# Reshaping a nanobody's interface with a glutaredoxin-like domain

The nanobody covers a patch on a glutaredoxin-like domain from Actinopolyspora that spans a β-strand, the acidic face of a helix and a charged loop. All structures and binding effects here are computed, and only experiments could confirm them.

Target sequence: MSETATHEVTLLVRRDCPACDTAAAEIDGVCSEMGVSWSTSDVDADAELRAEYGDRVPVILVDGVEHGFWKVEPQRLRAALAR

Starting nanobody: QVQLQESGGGLVQAGGSLRLSCAASGNLDDILLVGWYRQAPGKERELVASILLREVTKYADSVKGRFTISRDNAKNTVYLQMNSLKPEDTAVYYCAAPPLGYYPPSNTREEDFDYWGQGTQVTVSS

Here is the predicted structure of the unmutated complex.
């Protein structure tokens, strides 16, 4: 299965959030392995993000679409990024 | 709006250690990514280390195993512990952060950082 060259992962986070620290480390591992760019966004810096996602941070977005929340599932993320 | 201030530079013998500090004027909790850059005379500025949140760290190959980046949010400070220093580590060291609310990809380019400290000189003599 060939990898798709252009995916983007965004991790929505909150300050002082141990689950966010863990999720970031796992996303970094998967994205580095697959050559995919990723970034974080502070959910509390944007009122719309806070209203939509604030009760289930950390949230994983793939290409702007919600992929998962709270925990990273590495196999499932790899599958999404391979498409 | 964010001000960063480096300290801890100086003259040190090869093999020695220094600890650089980057103090933020605002609440460091609001700054999710901090990078340390260095620039030697006649060379381009290069990323030395970065820390995203508390645990995601990156290092230039030339400093891996010798340098450690960390942050202490209670002290509003990011540190760069530099061990086993070599003359080629001689440079001005800068801490930097991207704009609030914008957190670039993990392979962030220098141009994505808007806030820079004034720099601190590290000189390693042989």

Numbering is sequential along each chain, not by an antibody scheme. The binder's CDR1 lies near target R15, CDR2 meets the target helix around D21 to D28, and CDR3 follows the target strand from W38 to D42. Below, residues are the binder's unless assigned to the target.

## 1. D29→N and L53→P

D29 in CDR1 grazes target R15, while L53 in CDR2 rests against target V13 and D21. Together, the substitutions are predicted to weaken binding relative to the starting design, and no reliable pose emerges. Proline may distort CDR2, but its effect cannot be separated from the asparagine's.

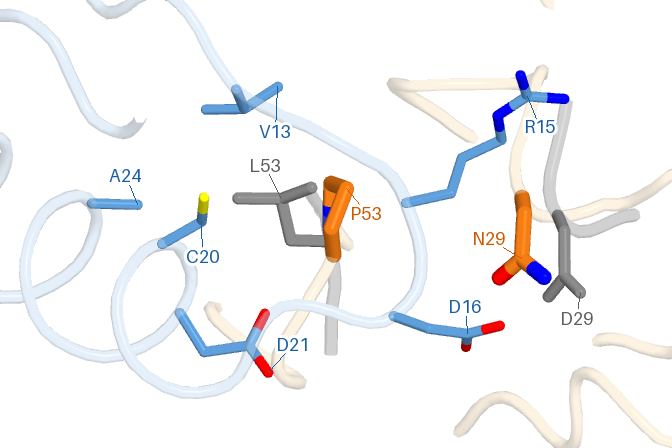
L53→P and D29→N on the earlier pose near target V13, R15 and D21, with old side chains gray, new ones orange and target residues blue. Only one of the repeated predictions is pictured each time, with dashes for its possible hydrogen bonds; the text counts only contacts that most of the models share.

## 2. G101→W

G101 in CDR3 makes only glancing contact with target S41 and A45. With tryptophan, predicted affinity is lower and the binder's placement is uncertain. The loop may need glycine's small size or backbone freedom.

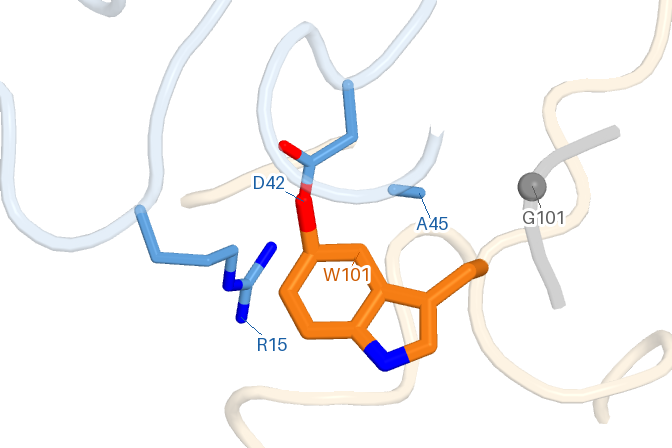
G101→W with target R15, D42 and A45.

## 3. R54→K

R54 in CDR2 forms a salt bridge with target D16 and leans on target D21. Computed binding is about the same with lysine, which is not adopted. Both contacts survive, suggesting that either long, positive side chain serves, although D30 stops packing against target R15.

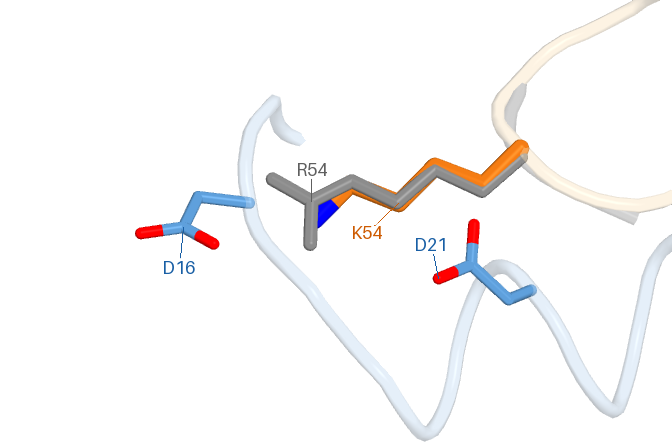
R54→K beside target D16 and D21.

## 4. Y103→L and S106→E

In CDR3, Y103 lies against target T40 and S41, while S106 touches target W38 and shares a backbone hydrogen bond with it. The pair is expected to reduce affinity, and the new contacts cannot be assigned. Losing the ring or adding negative charge near an acidic target could be responsible.

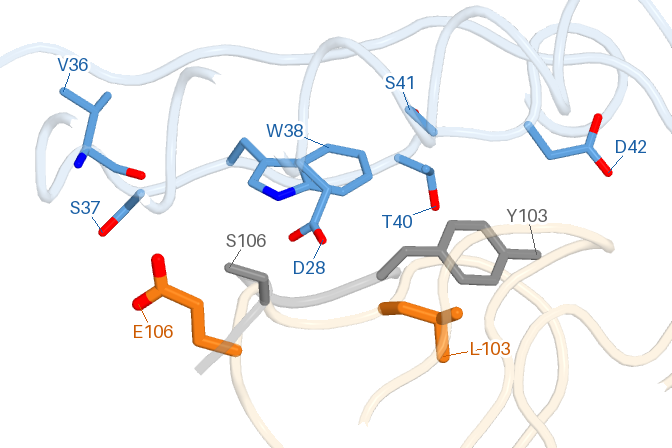
Y103→L and S106→E along target W38, T40 and S41.

## 5. L32→N and G101→Y

L32 in CDR1 sits against target D42, and G101 brushes target S41 and A45. Computed binding goes down, leaving no dependable pose. Trouble with a ring at 101 would echo design 2, though the asparagine may contribute.

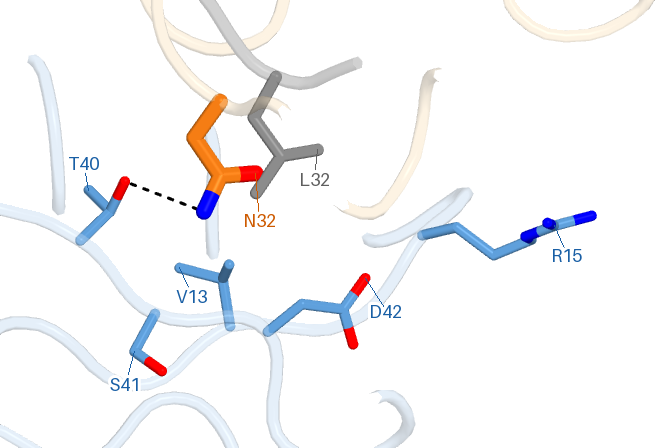
L32→N near target T40, S41 and D42.

## 6. D29→M, L52→A and L53→F

D29 skims target R15. In CDR2, L52 contacts target W38 and T40, and L53 contacts target V13 and D21. This combination is predicted to impair binding, and its geometry is unresolved. Alanine might leave a gap beside the target's tryptophan, or phenylalanine might crowd its neighbors.

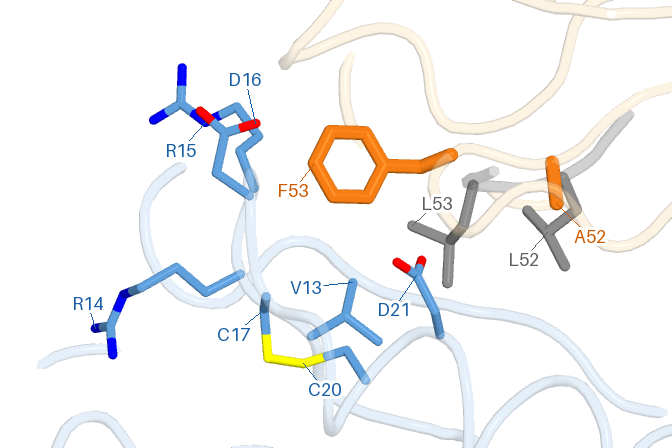
L53→F and L52→A on the earlier pose, with target V13, C20 and D21.

## 7. D29→Y

D29, in marginal contact with target R15, now changes alone. Predicted affinity hardly moves, so aspartate stays. The tyrosine lies against target R15 and hydrogen-bonds to it through the backbone, but R54 loses its salt bridge to target D16 and S106 its packing against target W38. These gains and losses may cancel.

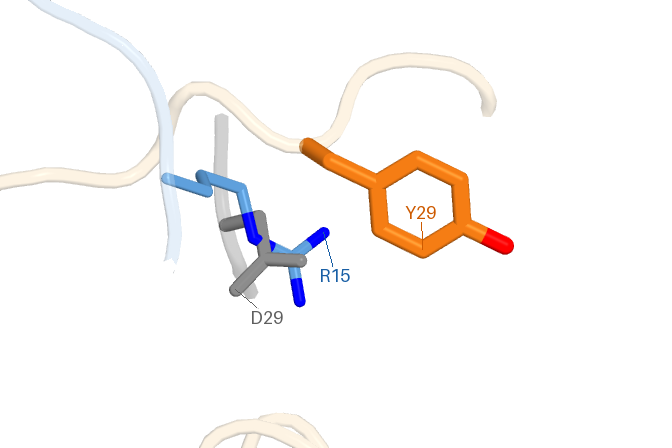
D29→Y beside target R15, with the old binder laid onto the new pose.

## 8. V56→I, G101→K and S106→H

V56 in CDR2 nestles against target A24, A25 and D28. G101 just reaches target S41 and A45, and S106 pairs with target W38. Predicted affinity is lower, and the binder cannot be placed with confidence. Every substitution adds bulk, so crowding is plausible, but its location is unknown.

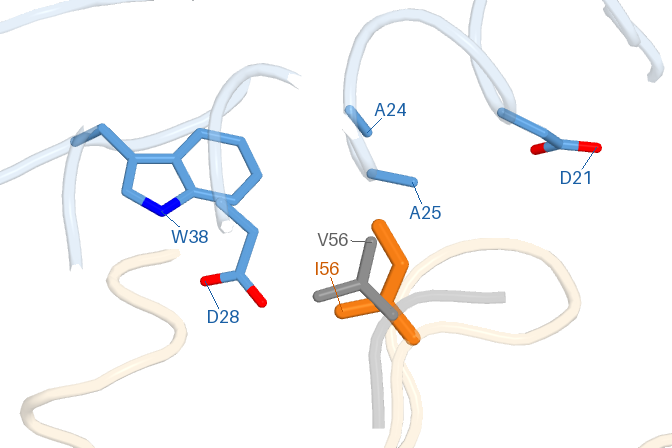
V56→I facing target A24, A25 and D28.

## 9. S106→A

S106 meets target W38 through packing and a backbone hydrogen bond. Removing its hydroxyl leaves computed binding essentially unchanged, and serine is retained. Alanine preserves both interactions, while D30 loses its packing against target R15. The hydroxyl seems dispensable, as expected for a bond between main-chain atoms.

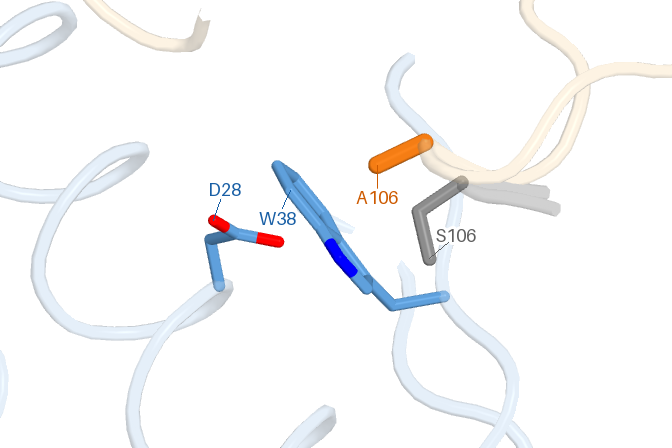
S106→A with target D28 and W38.

## 10. L53→R

L53 rests against target V13 and D21. Arginine is predicted to weaken binding and yields no trustworthy pose, so the starting sequence remains the best design so far. A nearby aspartate does not guarantee a useful salt bridge, and leucine probably fits better beside the nonpolar target V13.

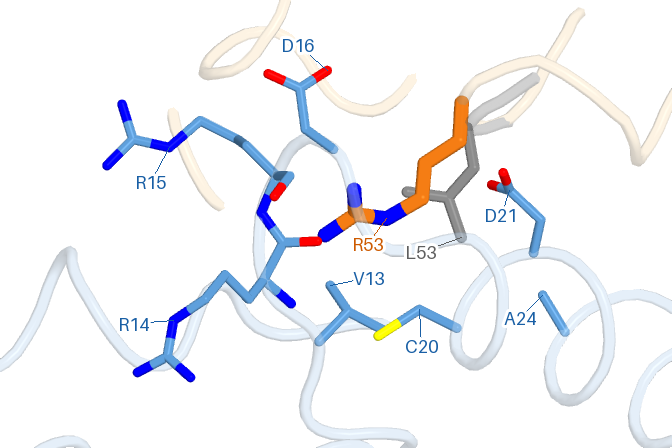
L53→R on the earlier pose near target V13, D16 and D21.

## 11. P104→V

P104 in CDR3 lightly contacts target W38 and S39. Valine is predicted to improve binding and is carried forward. V104 forms a backbone hydrogen bond with the backbone of target T40, and Y103 gains packing against target S39. Proline lacks an amide hydrogen and restricts the chain, so replacing it probably helps CDR3 pair with the target strand.

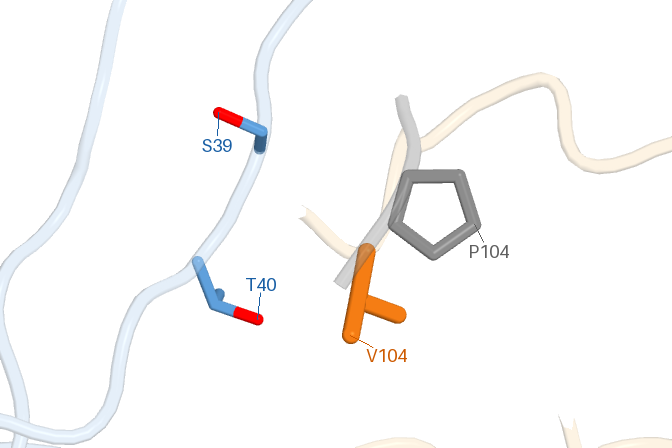
P104→V beside target S39 and T40.

## 12. D29→V, L32→H and L53→A

In the best design so far, D29 grazes target R15, L32 contacts target D42 and L53 contacts target V13. Computed binding goes down sharply, with no credible pose, and the set is dropped. Shortening L53 may remove useful nonpolar contact, although the other substitutions could share the cost.

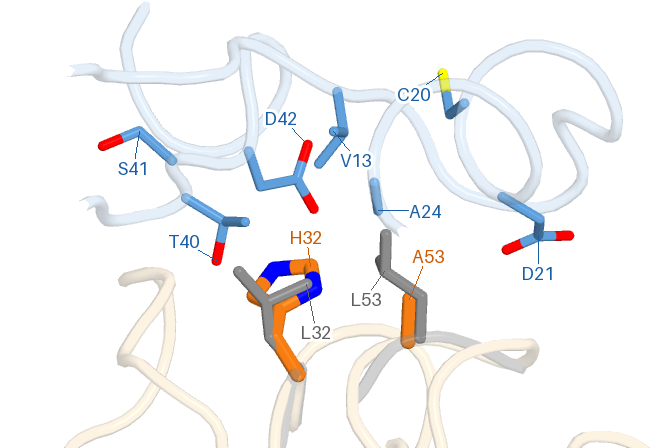
L53→A and L32→H on the earlier pose near target V13, D21 and D42.

## 13. R54→N and S106→V

R54 makes a salt bridge with target D16 and a backbone hydrogen bond to target D21. S106 packs and hydrogen-bonds with target W38. Predicted affinity is far lower, the pose is uncertain, and neither change is kept. Asparagine removes the charge that lysine preserved, while branched valine may fit poorly where alanine was tolerated.

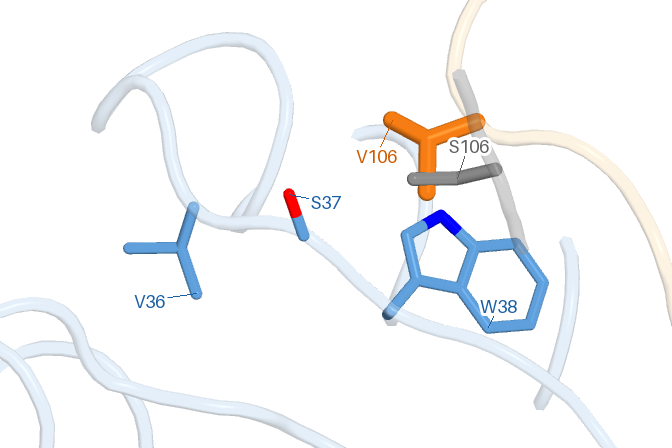
S106→V with target V36, S37 and W38.

## 14. R54→N, E55→Q and Y103→F

R54 engages target D16 and D21, E55 presses its negative charge close to target D21, and Y103 lies on target S39. The trio is expected to reduce affinity greatly and is discarded. No reliable structure explains why. Sharing R54→N with design 13 casts suspicion on the lost positive charge, but neither design isolates it.

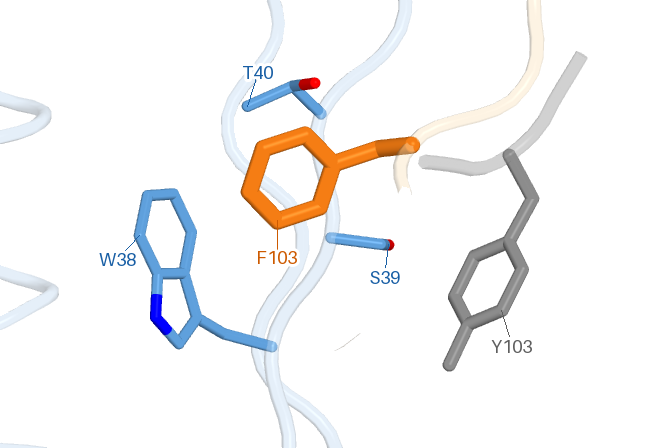
Y103→F on the earlier pose beside target W38, S39 and T40.

## 15. L32→A

L32 leans on target D42. Trimming it to alanine makes little difference to predicted affinity, and leucine stays. A32 has no persistent target contact, and L53 loses its packing against target V13. Neither of the lost contacts appears essential in this setting.

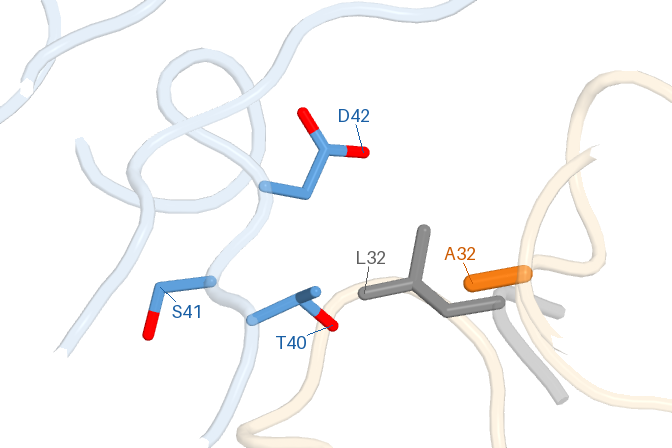
L32→A near target T40, S41 and D42.

## 16. L100→Y

L100 in CDR3 has no lasting contact with the target. Tyrosine is expected to enhance affinity and joins V104 in the best design so far. Y100 reaches target A45, while Y103 gains packing against target T10 and S41. The larger ring probably spans a gap and may help settle the neighboring loop.

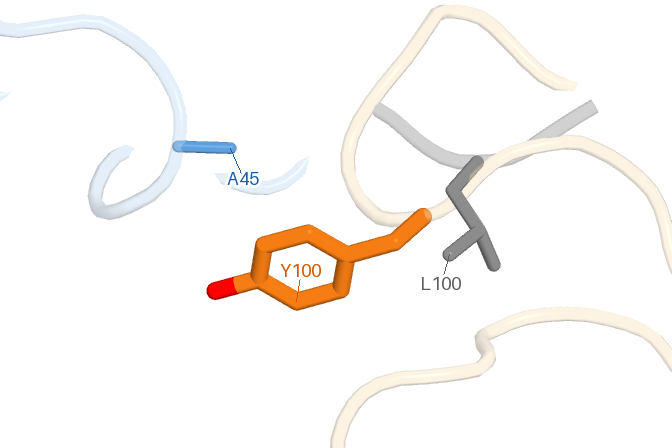
L100→Y with target A45.

## 17. E55→R, K58→R and P98→T

In CDR2, E55 lies against target D21 and K58 forms a salt bridge with target D28. P98 in CDR3 makes no consistent target contact. Computed binding goes up substantially, and all three substitutions are kept.

R55 still touches target D21 and adds a hydrogen bond to target T22, while R58 maintains the salt bridge. Y100 gains packing against target R15, and S106 a hydrogen bond to target W38. Packing is lost between D29 and target R15, and between L32 and target V13 and S41. Reversing a negative charge beside the acidic helix is an attractive explanation, but the credit belongs to the group.

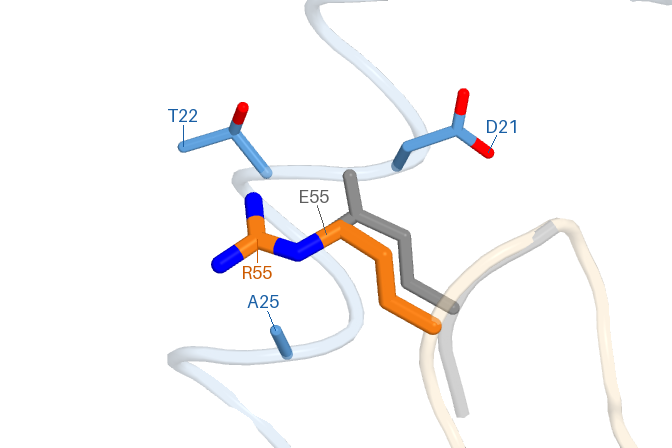
E55→R facing target D21, T22 and A25.

## 18. V104→Y

V104 pairs its backbone with that of target T40. Tyrosine is predicted to impair binding, so valine remains. The ring lies against target W38 and S39, Y102 replaces Y103 against target S39, and G101 and Y103 now make the backbone hydrogen bonds to target T40. S106 loses its bonds to the backbone of target W38. The bulky ring seems to shift CDR3 into a less favorable alignment along the strand.

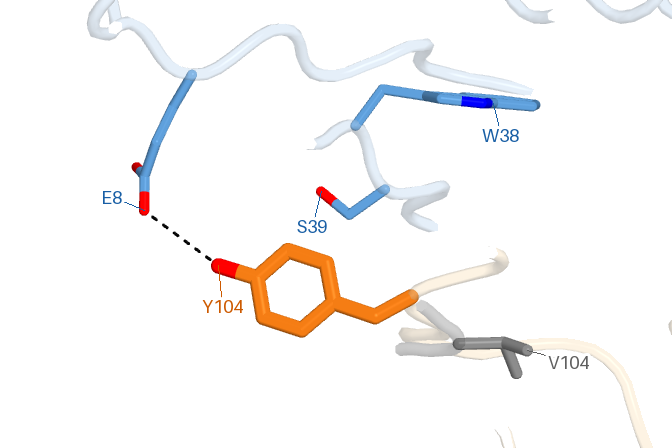
V104→Y near target E8, W38 and S39, with the old binder laid onto the new pose.

## 19. D29→S and Y102→I

D29 brushes target R15, and Y102 in CDR3 skims target T40, S41 and D42. The pair is predicted to strengthen binding and is adopted. S29 only grazes target R15 and D16, whereas I102 makes a backbone hydrogen bond to target S41 and packs against target A45 and D46. The contacts suggest that the more compact isoleucine seats better here, though neither substitution is tested alone.

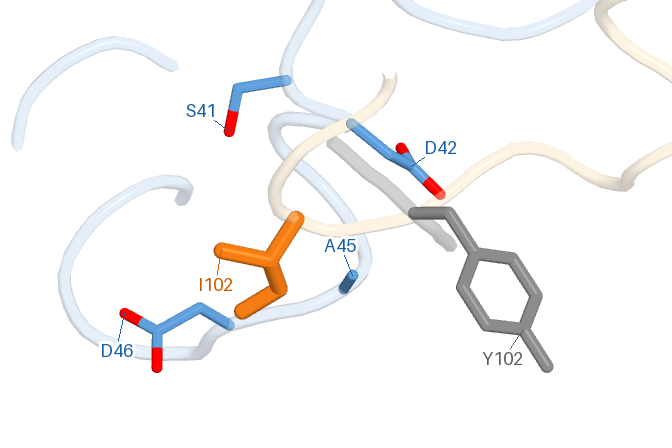
Y102→I near target S41, A45 and D46, with the old binder laid onto the new pose.

## The resulting nanobody

Design 19 is the best overall, with predicted affinity far higher than at the start. It carries D29→S, E55→R, K58→R, P98→T, L100→Y, Y102→I and P104→V.

Final sequence: QVQLQESGGGLVQAGGSLRLSCAASGNLSDILLVGWYRQAPGKERELVASILLRRVTRYADSVKGRFTISRDNAKNTVYLQMNSLKPEDTAVYYCAATPYGIYVPSNTREEDFDYWGQGTQVTVSS

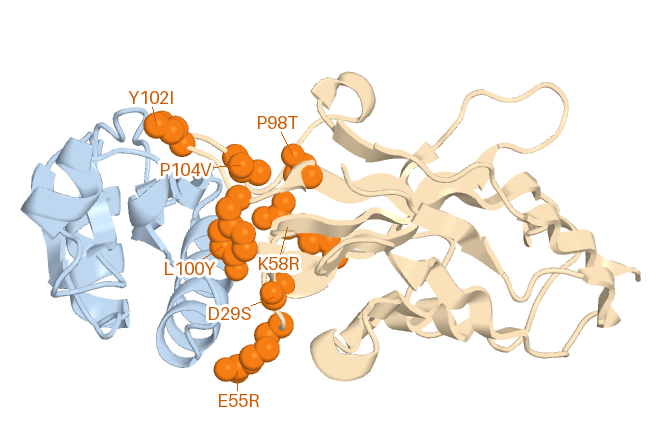
The final complex, with the target pale blue, the binder pale orange and side chains that differ from the start as orange spheres.

## What this target wants from a binder

The predictions favor a CDR3 that pairs its backbone with the target strand. In the final model, G101, V104 and S106 bond this way to target D42, T40 and W38, respectively. The preferred residues are glycine at 101, valine over proline or tyrosine at 104, and small serine or alanine at 106. Around them, Y100 covers target V13, R15 and D42, I102 reaches target A45 and D46, and Y103 rests on target S39.

Against the acidic helix, the predictions favor positive side chains in CDR2. R54 ends up in a salt bridge with target D21, R58 forms one with target D28, and R55 hydrogen-bonds to target T22. Aliphatic residues supply the packing, with L52 on target W38, L53 on target D21 and V56 on target A24, A25 and D28. In CDR1, D30 retains its salt bridge to target R15, while positions 29 and 32 each tolerate the single substitution tried.

The clearest things to avoid are tryptophan at 101, arginine at 53, and proline or tyrosine at 104. Removing the positive charge at 54, enlarging 106 and other replacements at 53 or 101 also accompany lower predicted affinity, but they occur only in combinations, so those warnings are less certain.